The target was a putative nucleotidyltransferase from Thermococcaceae.

Target sequence: MNVEDKVVELAKEHFGKNLECVLLFGSRARRTARDDSDYDFLIITKKKVESPEFWKGVFLFETKTGFSIDVIVVDEGSLRPTNPLLWGVLTGYRVLYGEKEWKRLLSKLRRKIRELKPKLVEGASSWEIAQLI

Starting minibinder: MREEVERELDRFVEEFAGRSEEIRRVAREFADRLRAIIEEAEASGSSRWGLISLPLGRDGRIRRFAIPPDDPELLIEGIRVMARKLRRLAR

Predicted starting complex, target first:
């Protein structure tokens, strides 16, 4: 079982109905990764949750495989267009689970990002490309 | 054995001693929190896994690490995983 499948499996097992989506981002999503590159995942849940068993599962798989697996878990209410994490994700990601839920969340975020557009365009950066789509 | 874990933590902190202040601080904080989890588990007799939450990376993200307080071999592997993460950030 590869890293992507394992993280989705753990997320479904430990977050259940609270799970909205799982995204891969970073160099692995952009397909620019070296063999020893980190795997970066964003998991979005409906409500804030702590699941020690989820983190135990990630840790055990890291030690078994030797890969570095970085997972960020956020609830929907904590997703803000000004969050630097979101900017990194939007530069390149793949939806591994919950594509319908992600499309809904992305539409909401796009509306909020458009409200911020004039300030960001004046400050020109690579993040402008991610926000215009 | 706990002695082996302490040696691995000492090696871990020393590996990053010549790096930036941010990297040195993260390494020391990880080691201190790991020791605290092990000490607390020994005092209470609990085998309950602990969690370490640290800011890693330039974006200020909080990352979490599950810590087995009573498995020296797994603890050593976990320290090595953390070392790999810090080496990448220190590049």
């Amino acid at each position: 079982m590869n890293v992507e499948d394992k993280v989705v499996e753990l997320a479904k097992e430990h977050f259940g109905k609270n799970l909205e989506c799982v995204l891969l981002f970073g160099s692995r999503a952009r397909r620019t990764a070296r063999d020893d590159s980190d795997y970066d995942f964003l998991i979005i849940t409906k409500k804030k949750v702590e699941s020690p068993e989820f983190w135990k599962g990630v840790f055990l798989f890291e030690t078994k495989t030797g890969f570095s697996i970085d997972v960020i878990v956020v609830d929907e209410g904590s997703l803000r267009p000004t969050n630097p994490l979101l900017w990194g994700v939007l530069t390149g990601y793949r939806v591994l689970y919950g594509e319908k839920e992600w499309k809904r969340l992305l539409s909401k975020l796009r509306r909020k990002i458009r409200e911020l557009k004039p300030k960001l365009v004046e400050g020109a950066s690579s993040w402008e490309i991610a926000q215009l789509i | 054995m706990r002695e082996e874990v302490e040696r691995e933590l000492d090696r871990f902190v020393e590996e990053f001693a010549g790096r930036s202040e941010e990297i040195r601080r993260v390494a020391r904080e990880f080691a201190d929190r790991l020791r605290a989890i092990i000490e607390e588990a020994e005092a209470s007799g609990s085998s309950r896994w602990g969690l370490i939450s640290l800011p890693l990376g330039r974006d200020g993200r909080i990352r979490r690490f599950a810590i087995p307080p009573d498995d020296p071999e797994l603890l050593i592997e976990g320290i090595r995983v953390m070392a790999r993460k810090l080496r990448r950030l220190a590049r």

Every structure and binding outcome here was computed, and nothing was measured.

## Design 1: V81I

V81, in the binder's third helix, only grazed target E62 and T63. The V81I variant gained predicted affinity and became the template. Isoleucine rested against both residues, and binder A66 picked up target K56. The extra carbon probably filled a small gap while keeping valine's branched shape.

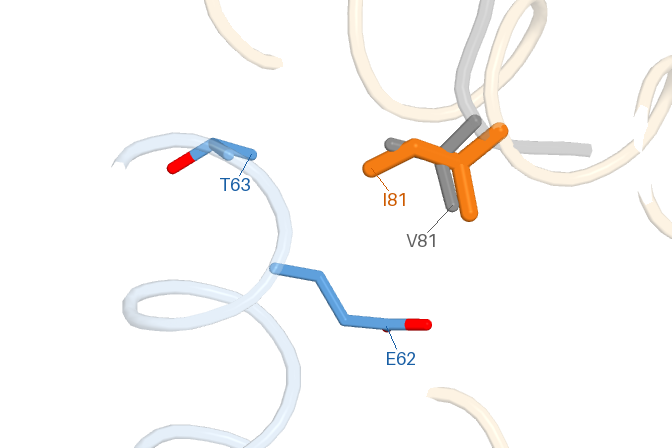
V81I beside target E62 and T63, with the old side chain gray, the new one orange and target residues blue. Throughout, dashed lines are the polar contacts of just the one model drawn; only those that persist from model to model count as bonds in the text.

## Design 2: E77A

Binder E77, one helical turn earlier, made marginal contact with target T63. Predicted binding by the E77A variant resembled that of the template, which was kept. Alanine still lay against T63, suggesting that this contact did not need a charge or a long side chain.

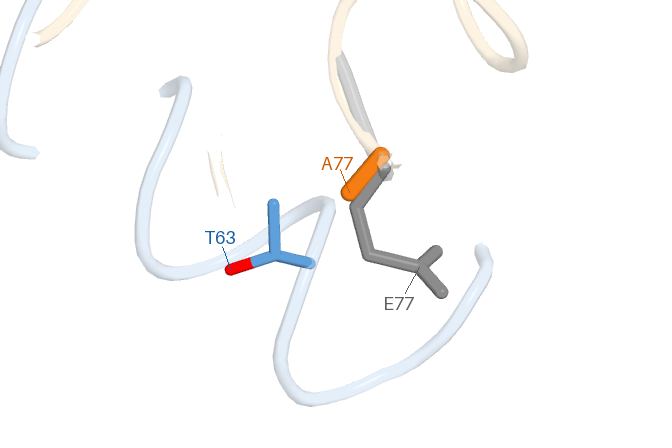
E77A beside target T63.

## Design 3: D59G and R64A

Binder loop residue D59 brushed target L85, while R64, on the binder's second strand, formed a salt bridge with target E50 and lay against W55. When D59G and R64A were modeled together, the complex was greatly destabilized, and both were dropped. G59 had no lasting contact, A64 kept only W55, and binder R61 lost target L85. A floppier loop or the missing charge pair could have been responsible, but the effects were not separated.

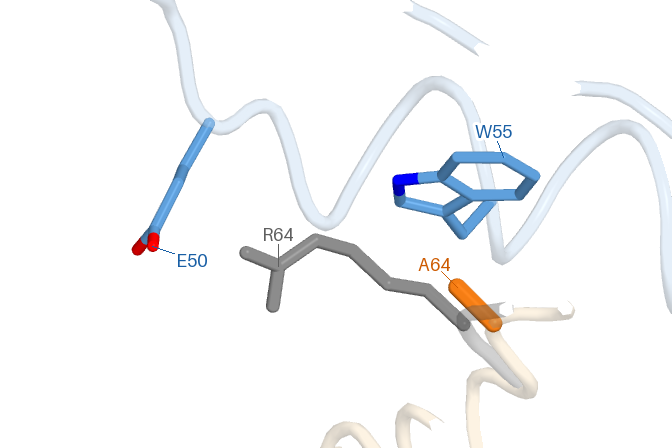
R64A with target E50 and W55.

## Design 4: L56M

L56 sat in a binder loop without any consistent target contact. The L56M substitution brought a gain in predicted affinity and joined the template. Methionine did not engage the target either, and binder R84 lost a hydrogen bond to the backbone of target G66, so the contacts did not explain the gain.

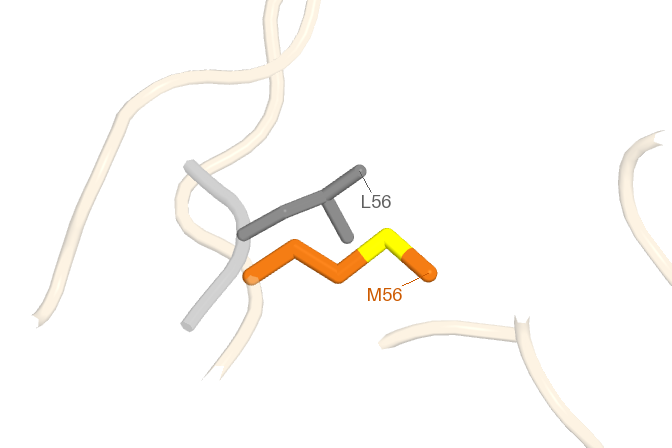
L56M, with no target residue close enough to draw.

## Design 5: R64Y

Binder R64 still paired with target E50 and leaned on W55. Predicted binding by the R64Y variant trailed that of the template, so arginine stayed. Tyrosine kept the W55 contact but could not form the salt bridge, and binder K85 lost its hydrogen bond to target S68. In this template, an aromatic ring apparently did not make up for those polar contacts.

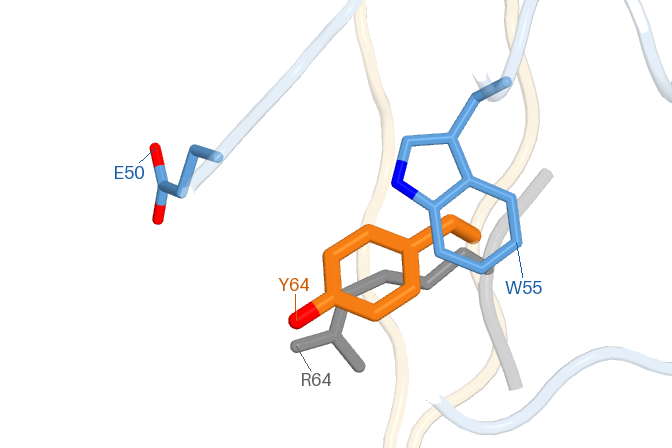
R64Y with target E50 and W55.

## Design 6: L74Y

L74, in the binder's third helix, nestled against target F59 and T63. When L74Y was modeled, the complex was strongly destabilized, and leucine was retained. Tyrosine touched target F59 and L60 but no longer T63. Its longer, rigid, polar-tipped side chain probably fitted this largely hydrophobic patch poorly.

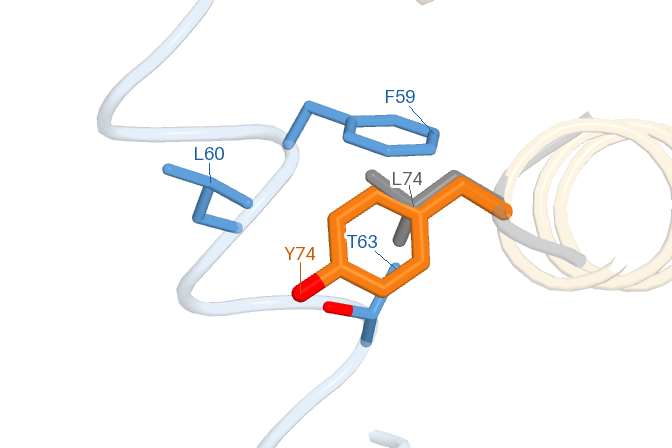
L74Y with target F59, L60 and T63.

## Design 7: I81Y

Binder I81 lay against target E62 and T63. The I81Y variant showed a large loss of predicted affinity and was discarded. No reliable binding pose emerged, so there were no new contacts to interpret. Taken with V81I, this suggested room for one more carbon than valine but not for a ring.

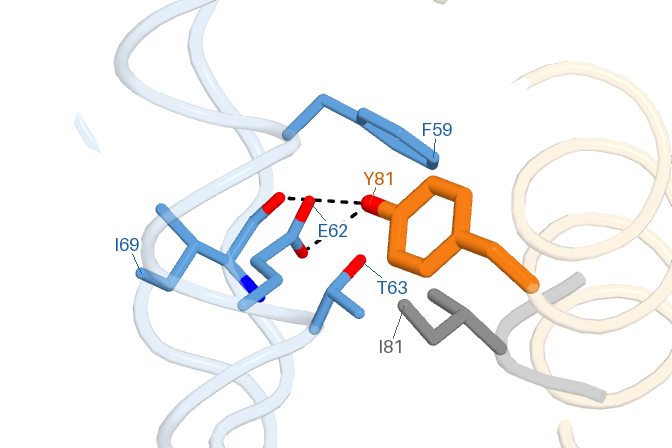
I81Y with target F59, E62, T63 and I69.

## Design 8: R88K

R88, late in the binder's third helix, formed a salt bridge with target D38 and hydrogen bonds to S68 and the D36 backbone. Computed binding by the R88K variant was comparable to that of the template, which stayed unchanged. Lysine kept the D38 bridge without the hydrogen bonds, and binder R91 no longer sat near the like-charged target R34. Positive charge seemed to matter more here than arginine's particular geometry.

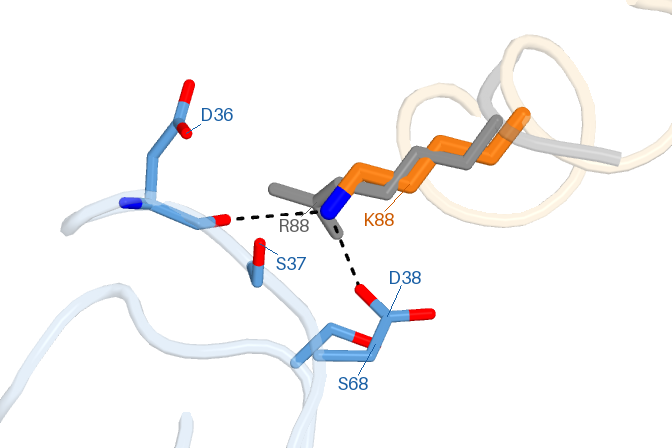
R88K with target D36, S37, D38 and S68.

## Design 9: K85S

Binder K85, on the same helix, formed salt bridges with target E62 and D70 and hydrogen bonds to S68 and the I69 backbone. Modeling K85S destabilized the complex, so lysine stayed. Serine only skimmed target D38 and S68, probably being too short, as well as uncharged, to serve this acidic site. New links from binder R61 to target D70, and from binder R63 to target E62 and S68, did not make up the difference.

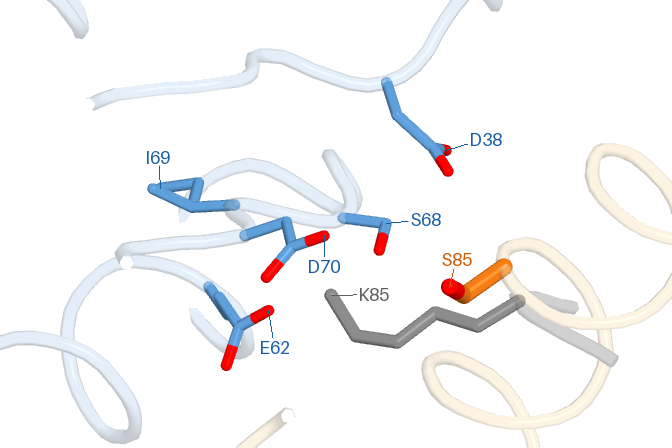
K85S with target D38, E62, S68, I69 and D70.

## Design 10: A17S and R61A

A17, in the binder's first helix, had no regular target contact, whereas binder loop residue R61 touched target F25 and I72 and paired with D40. The variant with A17S and R61A gained predicted affinity and became the template.

S17 stayed out of the interface, and A61 kept only I72. Binder L51, D59 and R63 gained packing against target E50, L85 and I72, respectively. Some contacts disappeared, including the salt bridge from binder K85 to target D70. Removing a bulky arginine may have let its neighbors settle closer, although neither substitution was tested alone.

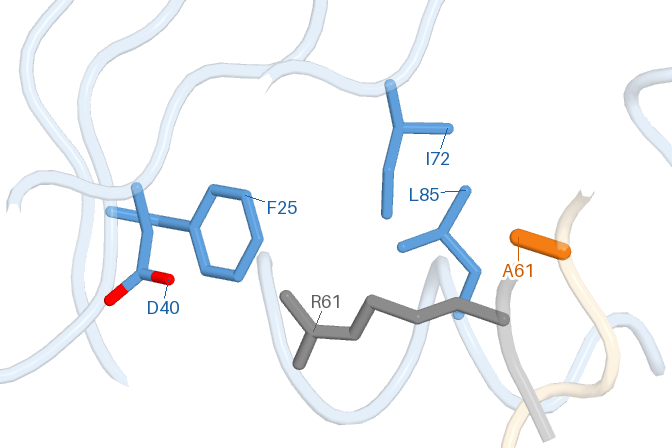
R61A with target F25, D40, I72 and L85.

## Design 11: R58P

Binder loop residue R58 had no persistent partner on the target. Predicted binding by the R58P variant roughly matched that of the template, and it was not adopted. Proline found no partner either, while target D70 exchanged its salt bridge with binder R63 for bridges with binder K85 and R88. The loop apparently tolerated a stiffer backbone here.

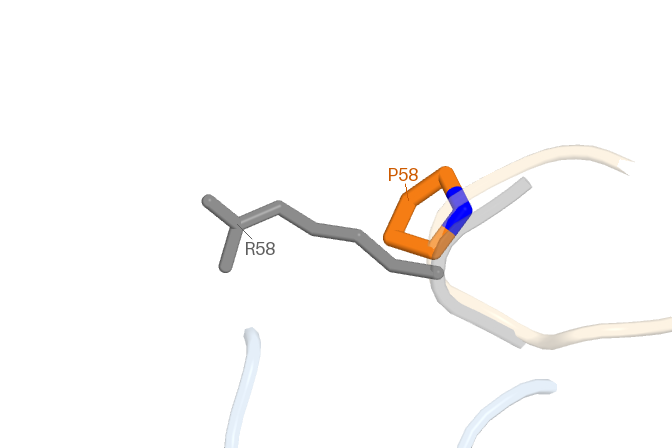
R58P, with no target residue near enough to show.

## Design 12: S47T and R64Y

Binder loop residue S47 made no sustained contact, while binder R64 lay against target E50 and W55 and formed a salt bridge with E50. When S47T and R64Y were modeled together, the complex was about as stable as before, and neither was kept. T47 stayed off the target, Y64 retained only W55, and binder L51 lost target E50.

R64Y alone had lowered predicted affinity in design 5. Either S47T or the changed template may have offset that cost, so the value of the salt bridge seemed to depend on context.

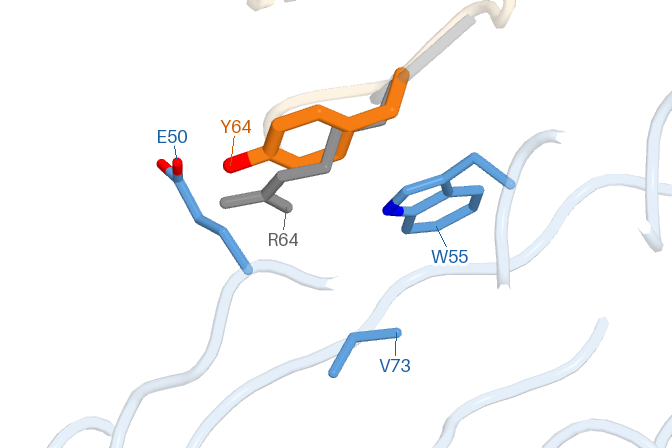
R64Y with target E50, W55 and V73.

## Design 13: K85R

In this template, binder K85 paired with target E62 and hydrogen-bonded to the I69 backbone. The K85R variant came out about level in predicted affinity, leaving the template as it was. Arginine preserved both interactions and also reached target S68 and D70, while binder L51 lost target E50. Either long, positive side chain seemed sufficient.

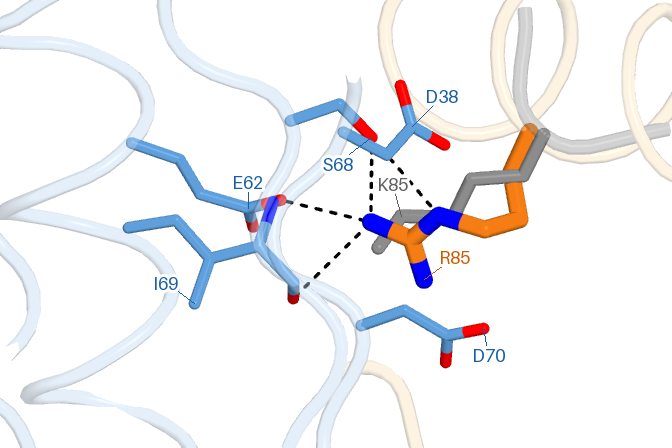
K85R with target D38, E62, S68, I69 and D70.

## Design 14: L51D and A66F

L51, on the binder's first strand, touched target E50 and W55, and A66, on its second, touched target W55 and K56. Predicted binding with L51D and A66F fell far behind that of the template, and both were rejected. D51 lost its hold on the target, while F66 kept W55 and K56 and added target P52. Several other contacts shifted. Aspartate may have removed hydrophobic cover from W55 and been repelled by E50, or phenylalanine may have crowded the interface, but the pair could not show which.

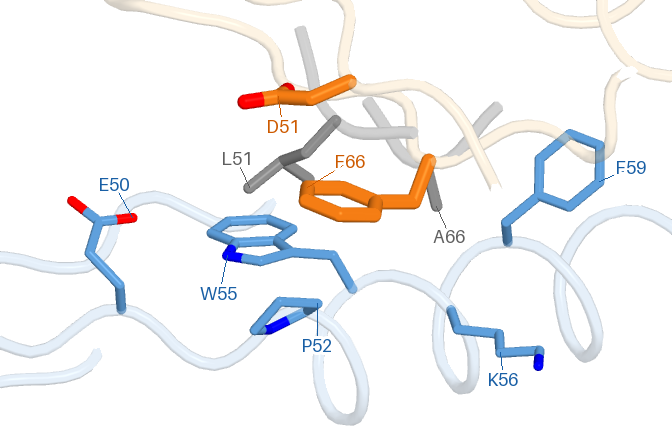
L51D and A66F with target E50, P52, W55, K56 and F59.

## Design 15: D59Q

Binder D59 now rested on target L85. When D59Q was modeled, the complex was severely destabilized, so aspartate remained. Glutamine met target P84 instead, and binder R64, L74 and R84 lost contacts with target E50, T63 and D36, respectively, although binder K85 regained target D70. Aspartate's short, charged side chain may have helped shape the loop, which would also fit the result of the design containing D59G.

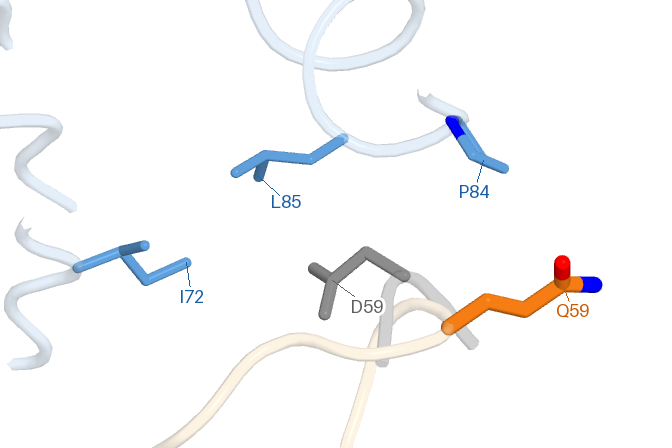
D59Q with target I72, P84 and L85.

## Design 16: W49E

Binder loop residue W49 covered target K56, F59 and L60. The W49E variant lost predicted affinity and was set aside. Glutamate kept only K56 and sat near the like-charged target E53. Losing aromatic packing and adding repulsion probably both contributed, even though other binder residues picked up contacts with F59 and L60.

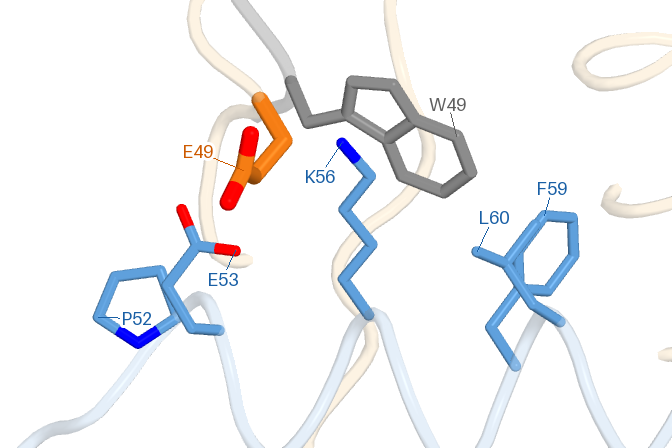
W49E with target P52, E53, K56, F59 and L60.

## Design 17: R58D

Binder R58 still lacked a regular target contact. Computed binding by the R58D variant resembled that of the template, which was retained. Aspartate also stayed off the target. Target D70 switched from binder R63 to K85, and binder L51 and R64 lost their packing against target E50. As with proline, the side chain at position 58 seemed to matter little.

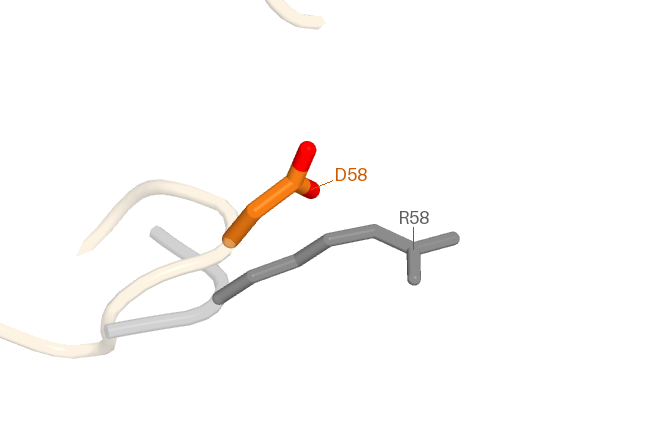
R58D, with no target residue within drawing range.

## The final design and what the predictions favored

Design 10 was the best overall, carrying A17S, L56M, R61A and V81I. Its predicted binding was far better than that of the starting minibinder, and its interface was modeled with confidence.

Final sequence: MREEVERELDRFVEEFSGRSEEIRRVAREFADRLRAIIEEAEASGSSRWGLISLPMGRDGAIRRFAIPPDDPELLIEGIRIMARKLRRLAR

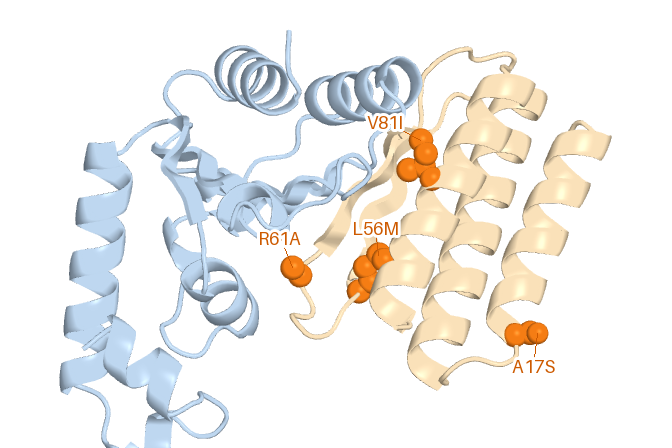
The final complex, with the target pale blue, the binder pale orange and side chains that differ from the start as orange spheres.

The predictions favored closely fitted hydrophobic cover over the target's helical surface from W55 to T63. Binder W49, P68 and L74 surrounded target F59, binder L51 and A66 met target W55, and binder I81 lay against target E62. Tryptophan suited position 49, while medium-sized aliphatic side chains suited 74 and 81.

They also favored long, positive side chains facing the target's acidic residues. Lysine or arginine served at binder positions 85 and 88, opposite target E62 and D38, and arginine was the safer choice at 64, opposite target E50. Binder R63 and R84 paired with target D70 and D38 but were never varied. In the binder's loop, the preferred combination was M56, D59 and a small A61, the last tested only alongside S17. Binder positions 58 and 77 tolerated the substitutions tried.

The predictions argued against tyrosine at binder position 74 or 81, serine at 85, glutamate at 49, replacing D59, and combining L51D with A66F.